Client: The target is the MULE transposase domain-containing protein from Macrosiphini.

Target sequence: MAYTYPWTSAESSMRKARRAHVPVLPETLNALGEMLEEQENLIQCKGHRFFQECIVDGNGQAHVMFACSEVINDVILNEGTELHADATFKVIPSMPKCRQLFIMHIIIQNHSVPICYIIMESKTQNAYLTVLTSFKSIFPNVKPSVIMTDYEVGLKNAFSIVYPDAILVSCWFHYVQASI

Starting minibinder: NDLEEFARKRLSEAVEAAKDDEGLGMVFAVMAVAEIRYAPGYSDEEKKEVSRKLVEEFKEEQQ

Computed backbone of the complex, before any changes:
Amino acid sequence: MAYTYPWTSAESSMRKARRAHVPVLPETLNALGEMLEEQENLIQCKGHRFFQECIVDGNGQAHVMFACSEVINDVILNEGTELHADATFKVIPSMPKCRQLFIMHIIIQNHSVPICYIIMESKTQNAYLTVLTSFKSIFPNVKPSVIMTDYEVGLKNAFSIVYPDAILVSCWFHYVQASI
Amino acid sequence: NDLEEFARKRLSEAVEAAKDDEGLGMVFAVMAVAEIRYAPGYSDEEKKEVSRKLVEEFKEEQQ
């Protein structure tokens, strides 16, 4: 196979049109995590690493965390204490094992500031507990007093374990949207 | 070439995502580099150059 043969762009476009994920990527996020560890400065946020960690949960599923420490520091300085968590499968990465993109926000004076992005291979309670425990370890000064999330039981349980002093509030609107 | 066309499409998606959420745009850019790194039928040198160009152009669009 000649390295000059240009099939991949055309074939990749056709696969994108016919499938939600690209088969040329590795089966797990572990390989992606190894790449990012080698090139941790590939994409920086305000002079700091954006990629934080590749995390393996108790079921062997991998998750990749991104966060901007400067944004988080600003949130802490502005005393943001209300955390909103949202998960979407509409956002594409075309990665073969990606189940969702999990995003956490802190609310500052009616503005939602995204502080953490986690590409997750699974949506189990163990996966959430693992990634939230890692997030707290990396950013221990984020101390939410209120956490708003949907009715996903595993996520709520993980939040209650990691942030036991926070008041958990279920967002009825998000529950209705997920059920419809 | 075809890899460059793929990269430009991914760059456009990353730039669009960044309009609402800069960090989301950065996630998209990182994922595009991963797709380029694993694309079959291209040399490592060509993949590195396409990836470098994508990242450079993404940073320029954010200024």
């Amino acid at each position: 196979m000649a390295y000059t043969y240009p099939w991949t762009s055309a074939e990749s476009s056709m696969r994108k049109a016919r499938r939600a994920h690209v088969p040329v990527l590795p089966e797990t996020l572990n390989a992606l995590g190894e790449m990012l560890e080698e090139q941790e400065n590939l994409i920086q946020c305000k002079g700091h690493r954006f990629f934080q960690e590749c995390i393996v949960d108790g079921n062997g599923q991998a998750h990749v965390m991104f966060a901007c420490s400067e944004v988080i520091n600003d949130v802490i300085l502005n005393e943001g204490t209300e955390l909103h968590a949202d998960a979407t499968f509409k956002v594409i990465p075309s990665m073969p094992k990606c189940r969702q993109l999990f995003i956490m926000h802190i609310i500052i004076q009616n503005h939602s500031v995204p502080i953490c992005y986690i590409i997750m291979e699974s949506k189990t309670q163990n996966a959430y507990l693992t990634v939230l425990t890692s997030f707290k370890s990396i950013f221990p000064n984020v101390k939410p007093s209120v956490i708003m999330t949907d009715y996903e039981v595993g996520l709520k349980n993980a939040f209650s374990i990691v942030y036991p002093d926070a008041i958990l509030v279920s967002c009825w609107f998000h529950y209705v949207q997920a059920s419809i | 070439n075809d890899l460059e066309e793929f990269a430009r499409k991914r760059l456009s998606e990353a730039v669009e995502a960044a309009k609402d959420d800069e960090g989301l745009g950065m996630v998209f850019a990182v994922m595009a580099v991963a797709e380029i790194r694993y694309a079959p039928g291209y040399s490592d040198e060509e993949k590195k150059e396409v990836s470098r160009k994508l990242v450079e152009e993404f940073k320029e669009e954010q200024q």

Consultant: All structures and outcomes here are a model's predictions, plausible but untested by experiment.

Client: What do the binder mutations E35I and A39L do in the first trial?

Consultant: Predicted affinity decreases. Glu35, in the binder's second helix, rests against target Leu25, which the shorter, branched isoleucine only grazes. Loop residue Leu39 reaches target Pro23, but the binder shifts and its Ala34 leaves target Met35, perhaps outweighing that gain.

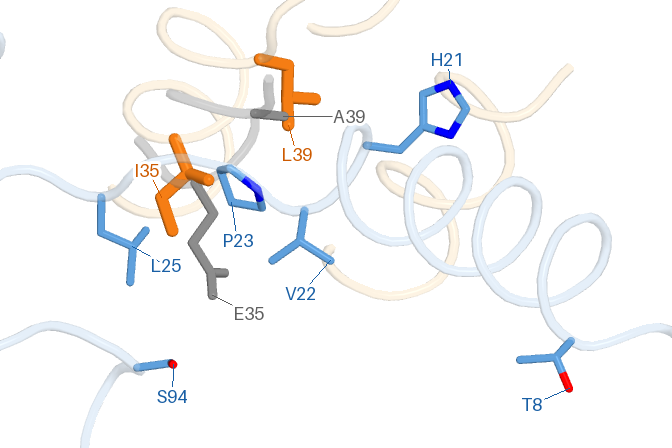
E35I and A39L near Pro23 and Leu25, with old side chains gray, new ones orange and target residues blue. Here and below, any dashes link polar atoms that lie close in one sampled model; some don't hold up in repeat predictions, and the text doesn't count them.

Client: What about A39I, P40L and S43A?

Consultant: They come out far behind in the prediction, with no reliable placement of the binder. None of these loop positions had a stable target contact, so lost contacts offer no explanation.

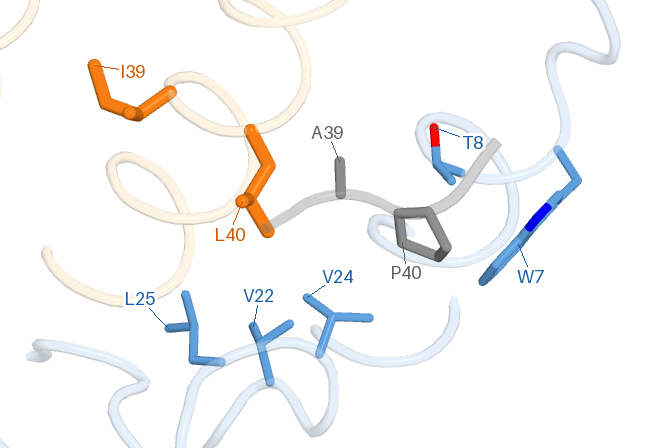
P40L and A39I, overlaid on the earlier pose, near target Val22 and Val24.

Client: And R10V with D21R?

Consultant: Predicted affinity decreases sharply, and the binding mode becomes uncertain. Binder Arg10, in the first helix, has no lasting contact, but loop residue Asp21 touches target Pro114 and hydrogen-bonds to target Tyr117. A long, positive arginine may disrupt that arrangement, though neither mutation is isolated.

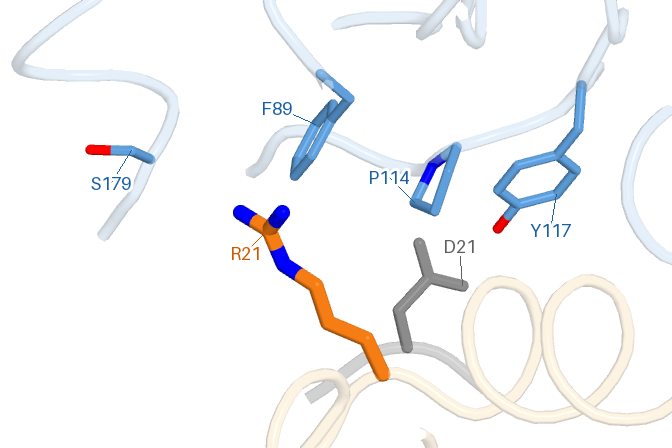
D21R beside target Pro114 and Tyr117.

Client: How do D21N, V30I and E35A fare?

Consultant: The variant is inferior by the score. Asn21 preserves the hydrogen bond, Ile30 in the second helix adds target Leu42 and Phe50, and Ala35 adds target Val24. Yet the binder moves, again separating its Ala34 from target Met35. More neighbors need not mean a better fit.

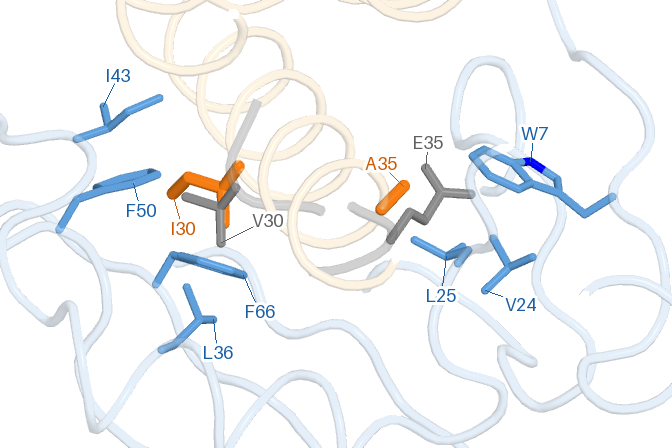
V30I and E35A among target Val24, Leu25, Ile43 and Phe50.

Client: What happens with V30F and E35V?

Consultant: This pair falls behind in the prediction. Phe30 retains target Leu36, Ile43 and Phe66 while adding Phe50 and Phe51; Val35 adds target Pro26. The binder repositions, possibly to accommodate the ring.

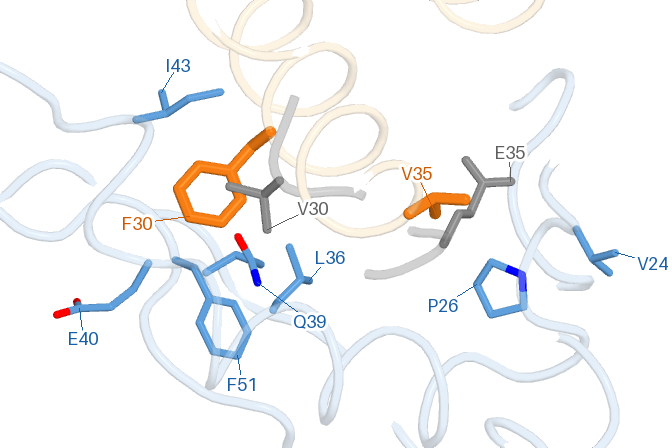
V30F and E35V near target Pro26, Leu36, Ile43 and Phe51.

Client: And F6Y, M26Q and Y42A?

Consultant: Predicted affinity decreases. In a shifted pose, first-helix Tyr6 reaches target Val22, while binder loop position 42 stays unengaged. Met26, in the second helix, lies against target Ile43, Cys45 and Phe50. Glutamine trades Cys45 for a hydrogen bond to the target's Gln44 backbone, perhaps a poor exchange in a hydrophobic patch.

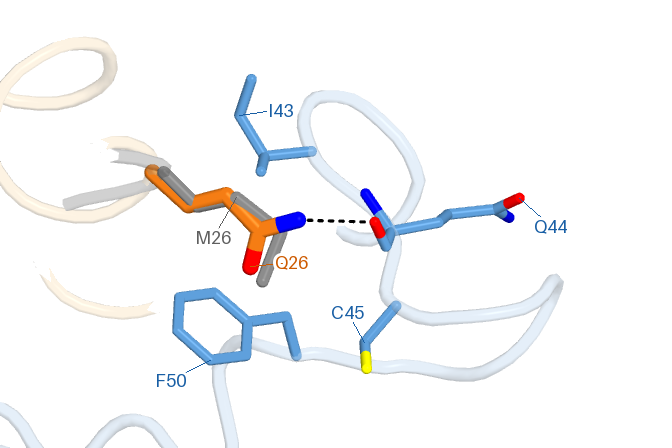
M26Q beside target Ile43, Gln44, Cys45 and Phe50.

Client: What does M31L with P40F give?

Consultant: Predicted affinity increases, and this becomes the parent sequence. In the second helix, Leu31 keeps methionine's contacts with target Pro93, Met95 and Ile119, exchanging Leu32 for Phe66. Phe40 engages target Val24, which proline did not. As the binder resettles, its Phe6, Leu24 and Ala34 gain target Leu25, Tyr117 and Leu36 respectively, although its Val30 and Val33 lose contacts. Broader hydrophobic coverage may explain the gain, which belongs to the pair.

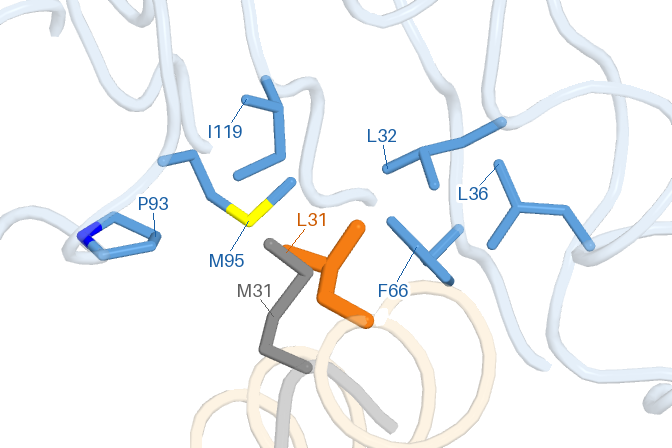
M31L amid target Leu32, Phe66, Pro93, Met95 and Ile119.

Client: How do A29L, E35Q and S51A compare with that parent sequence?

Consultant: They are inferior by the score. Leu29 sits more firmly against target Ile43, but binder Met26 loses that residue, suggesting competition for space. Gln35 exchanges target Leu32 and Met95 for Leu25. Position 51, in the third helix, remains unengaged.

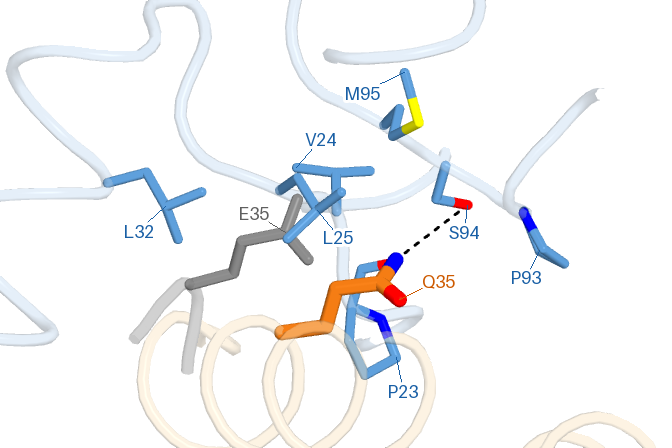
E35Q near target Leu25, Leu32 and Met95.

Client: What about M26L and K59Q?

Consultant: The prediction puts them behind. Leu26 keeps methionine's partners, but Gln59, in the third helix, gives up lysine's hydrogen bond to the target's Leu42 backbone. Binder Phe6, Leu24 and Leu31 also lose their recently gained contacts. Either mutation could be responsible.

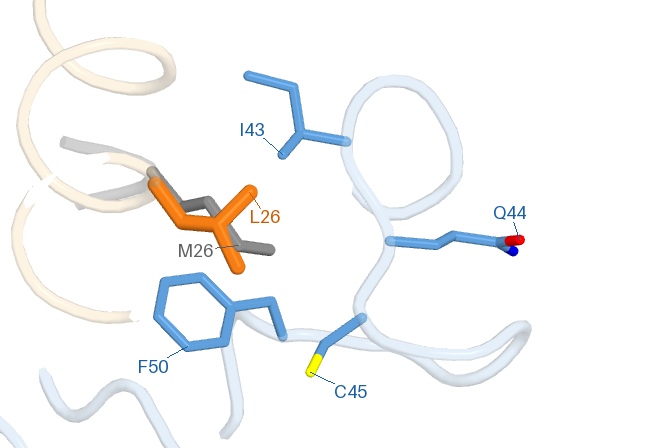
M26L against target Ile43, Cys45 and Phe50.

Client: And F28H with E35Q?

Consultant: Predicted affinity decreases. Phe28, in the second helix, covers target Val91 and Pro93. The more polar histidine hydrogen-bonds to the Val91 backbone and touches target Ile92, but leaves Pro93, possibly sacrificing useful nonpolar contact. Gln35 moves to target Val24 and Leu25, and binder Phe6, Leu24 and Leu31 again lose contacts.

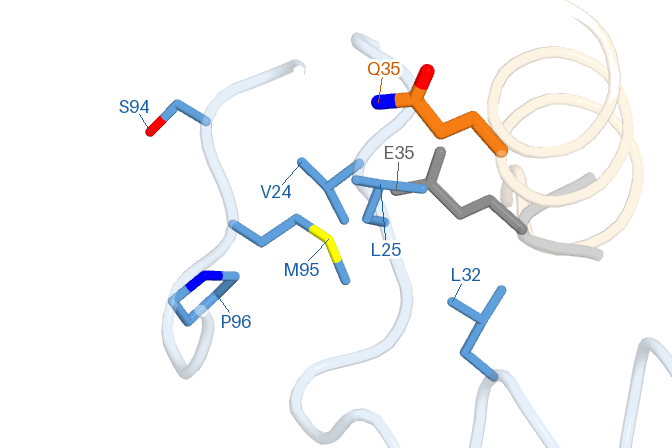
E35Q among target Val24, Leu25, Leu32 and Met95.

Client: How does the trial of M26F and Y38M go?

Consultant: It is far inferior by the score. Phe26 keeps the same partners, whereas Met38, in the second helix, holds target Pro26 and Met35 but loses tyrosine's contact with Leu25. The binder also shifts. Extra bulk at 26 or the missing ring at 38 could contribute.

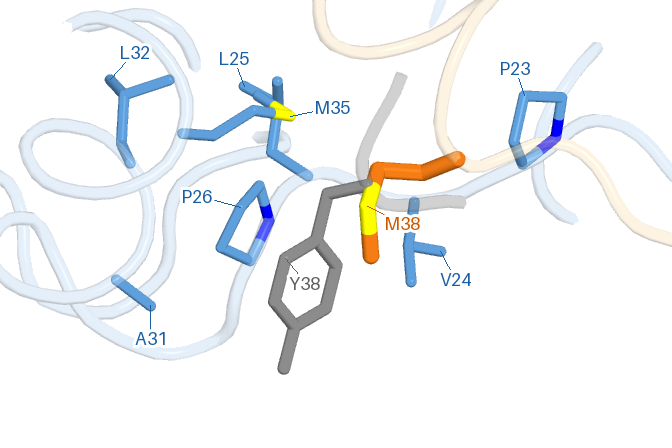
Y38M beside target Leu25, Pro26 and Met35.

Client: What about V30A, E35Q and Y38F?

Consultant: These come out ahead in the prediction, and all join the parent sequence. Ala30 still meets target Ile43 and Phe66, Phe38 retains target Leu25, Pro26 and Met35, and Gln35 merely brushes its neighbors. Less bulk at 30 or shedding a hydroxyl beside nonpolar residues may help, but the contacts don't settle it. E35Q also appeared in losing variants, so its contribution is unclear.

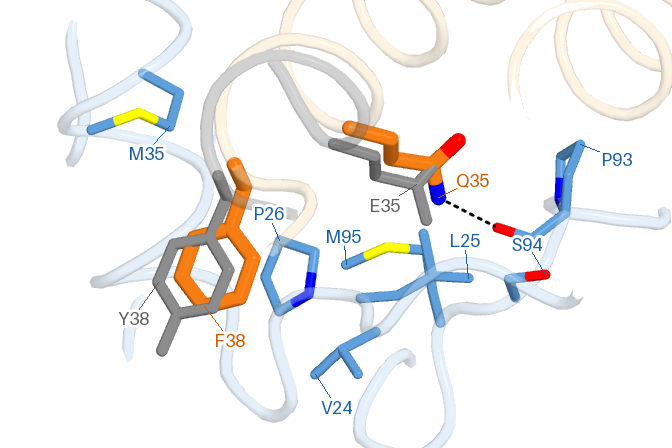
Y38F and E35Q near target Leu25, Pro26, Met35 and Met95.

Client: And D2E, F40P and K59Q?

Consultant: Predicted affinity decreases. In the first helix, Glu2 loosens aspartate's contact with target His21. Pro40 meets target Ala20 instead of Val24, and Gln59, like lysine in this parent sequence, only skims target Leu42. Binder Phe6, Leu24 and Ala30 lose contacts too, suggesting a looser fit.

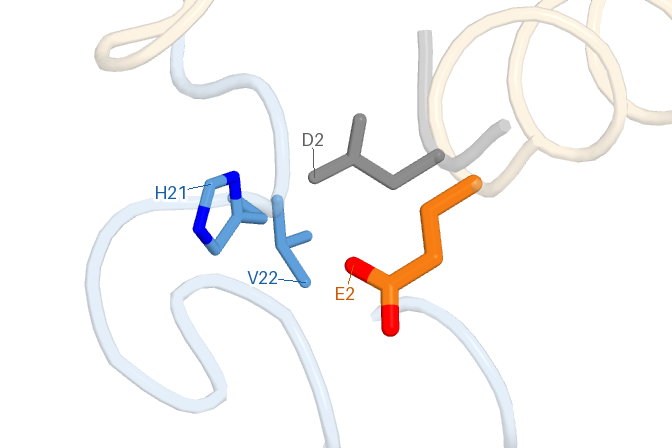
D2E beside target His21 and Val22.

Client: What if only F40P and K59Q are made?

Consultant: That is also inferior by the score, so the decline does not require D2E. Pro40 touches target Ala20 and Val24, Gln59 disengages, and binder Phe6, Leu31 and Ala34 lose contacts. Phe40 may help seat the binder, but K59Q clouds that inference.

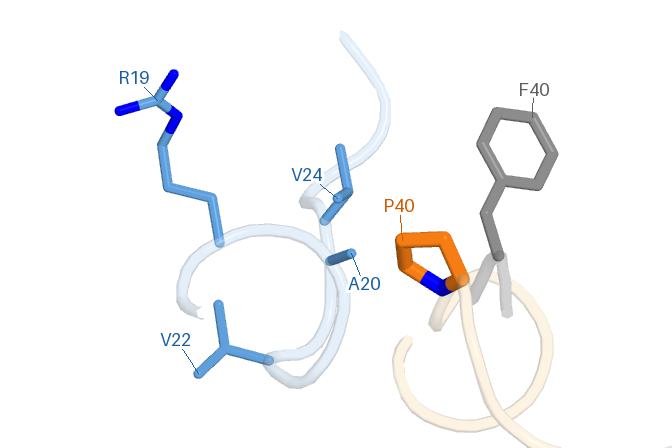
F40P near target Ala20 and Val24.

Client: What do G23Y, A30W and A39Y do?

Consultant: They land far behind in the prediction. Tyr23, in the second helix, spreads onto target Cys45, Cys68 and Val71; Trp30 adds target Leu36, Gln39, Glu40 and Leu42; and Tyr39 hydrogen-bonds to the target's His21 backbone. Meanwhile binder Phe6 loses target Leu25, and binder Leu31 loses target Phe66. Large rings replacing tiny residues plausibly crowd the interface.

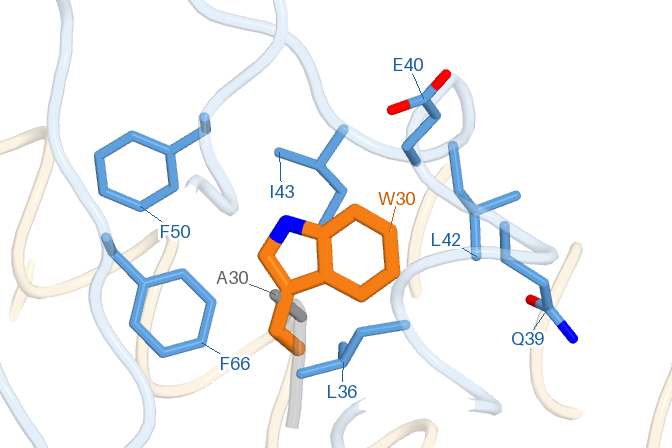
A30W among target Leu36, Gln39, Glu40, Ile43 and Phe66.

Client: Which design is best overall?

Consultant: The one carrying V30A, M31L, E35Q, Y38F and P40F. It is far superior to the start by the score, with a confidently modelled interface.

Its sequence: NDLEEFARKRLSEAVEAAKDDEGLGMVFAALAVAQIRFAFGYSDEEKKEVSRKLVEEFKEEQQ

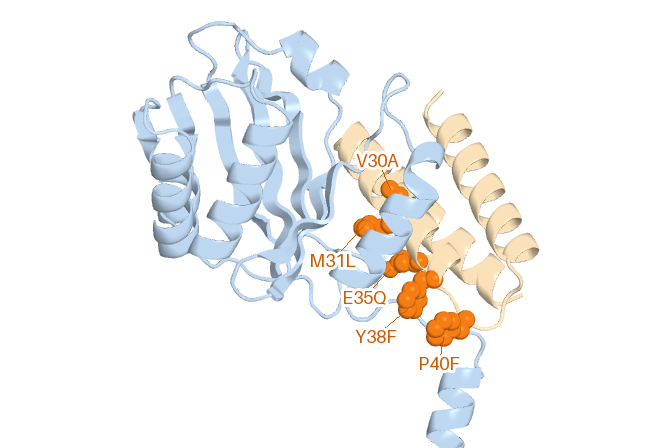
The final complex, with the target pale blue, the binder pale orange and side chains changed from the start as orange spheres.

Client: What does this target want from a binder?

Consultant: The predictions favor a hydrophobic face on the binder's second helix. Its Met26 and Val27 cover the target's Ile43, Cys45, Phe50 and Phe66; its Leu31 and Ala34 meet target Leu32 and Leu36; and alanine suffices at 30. Aromatic residues extend that face: Phe28 on target Pro93, Phe6 and Phe38 on target Leu25, and Phe40 on target Val24. Binder Asp21 supplies a hydrogen bond to target Tyr117.

They disfavor variants with bulk at binder positions 23, 30 or 39, polar replacements at 26 or 28, arginine at 21, methionine at 38 or glutamine at 59. Because the mutations came in groups, each preference is an inference, but added contacts repeatedly fail to raise predicted affinity when they come with larger side chains at position 30.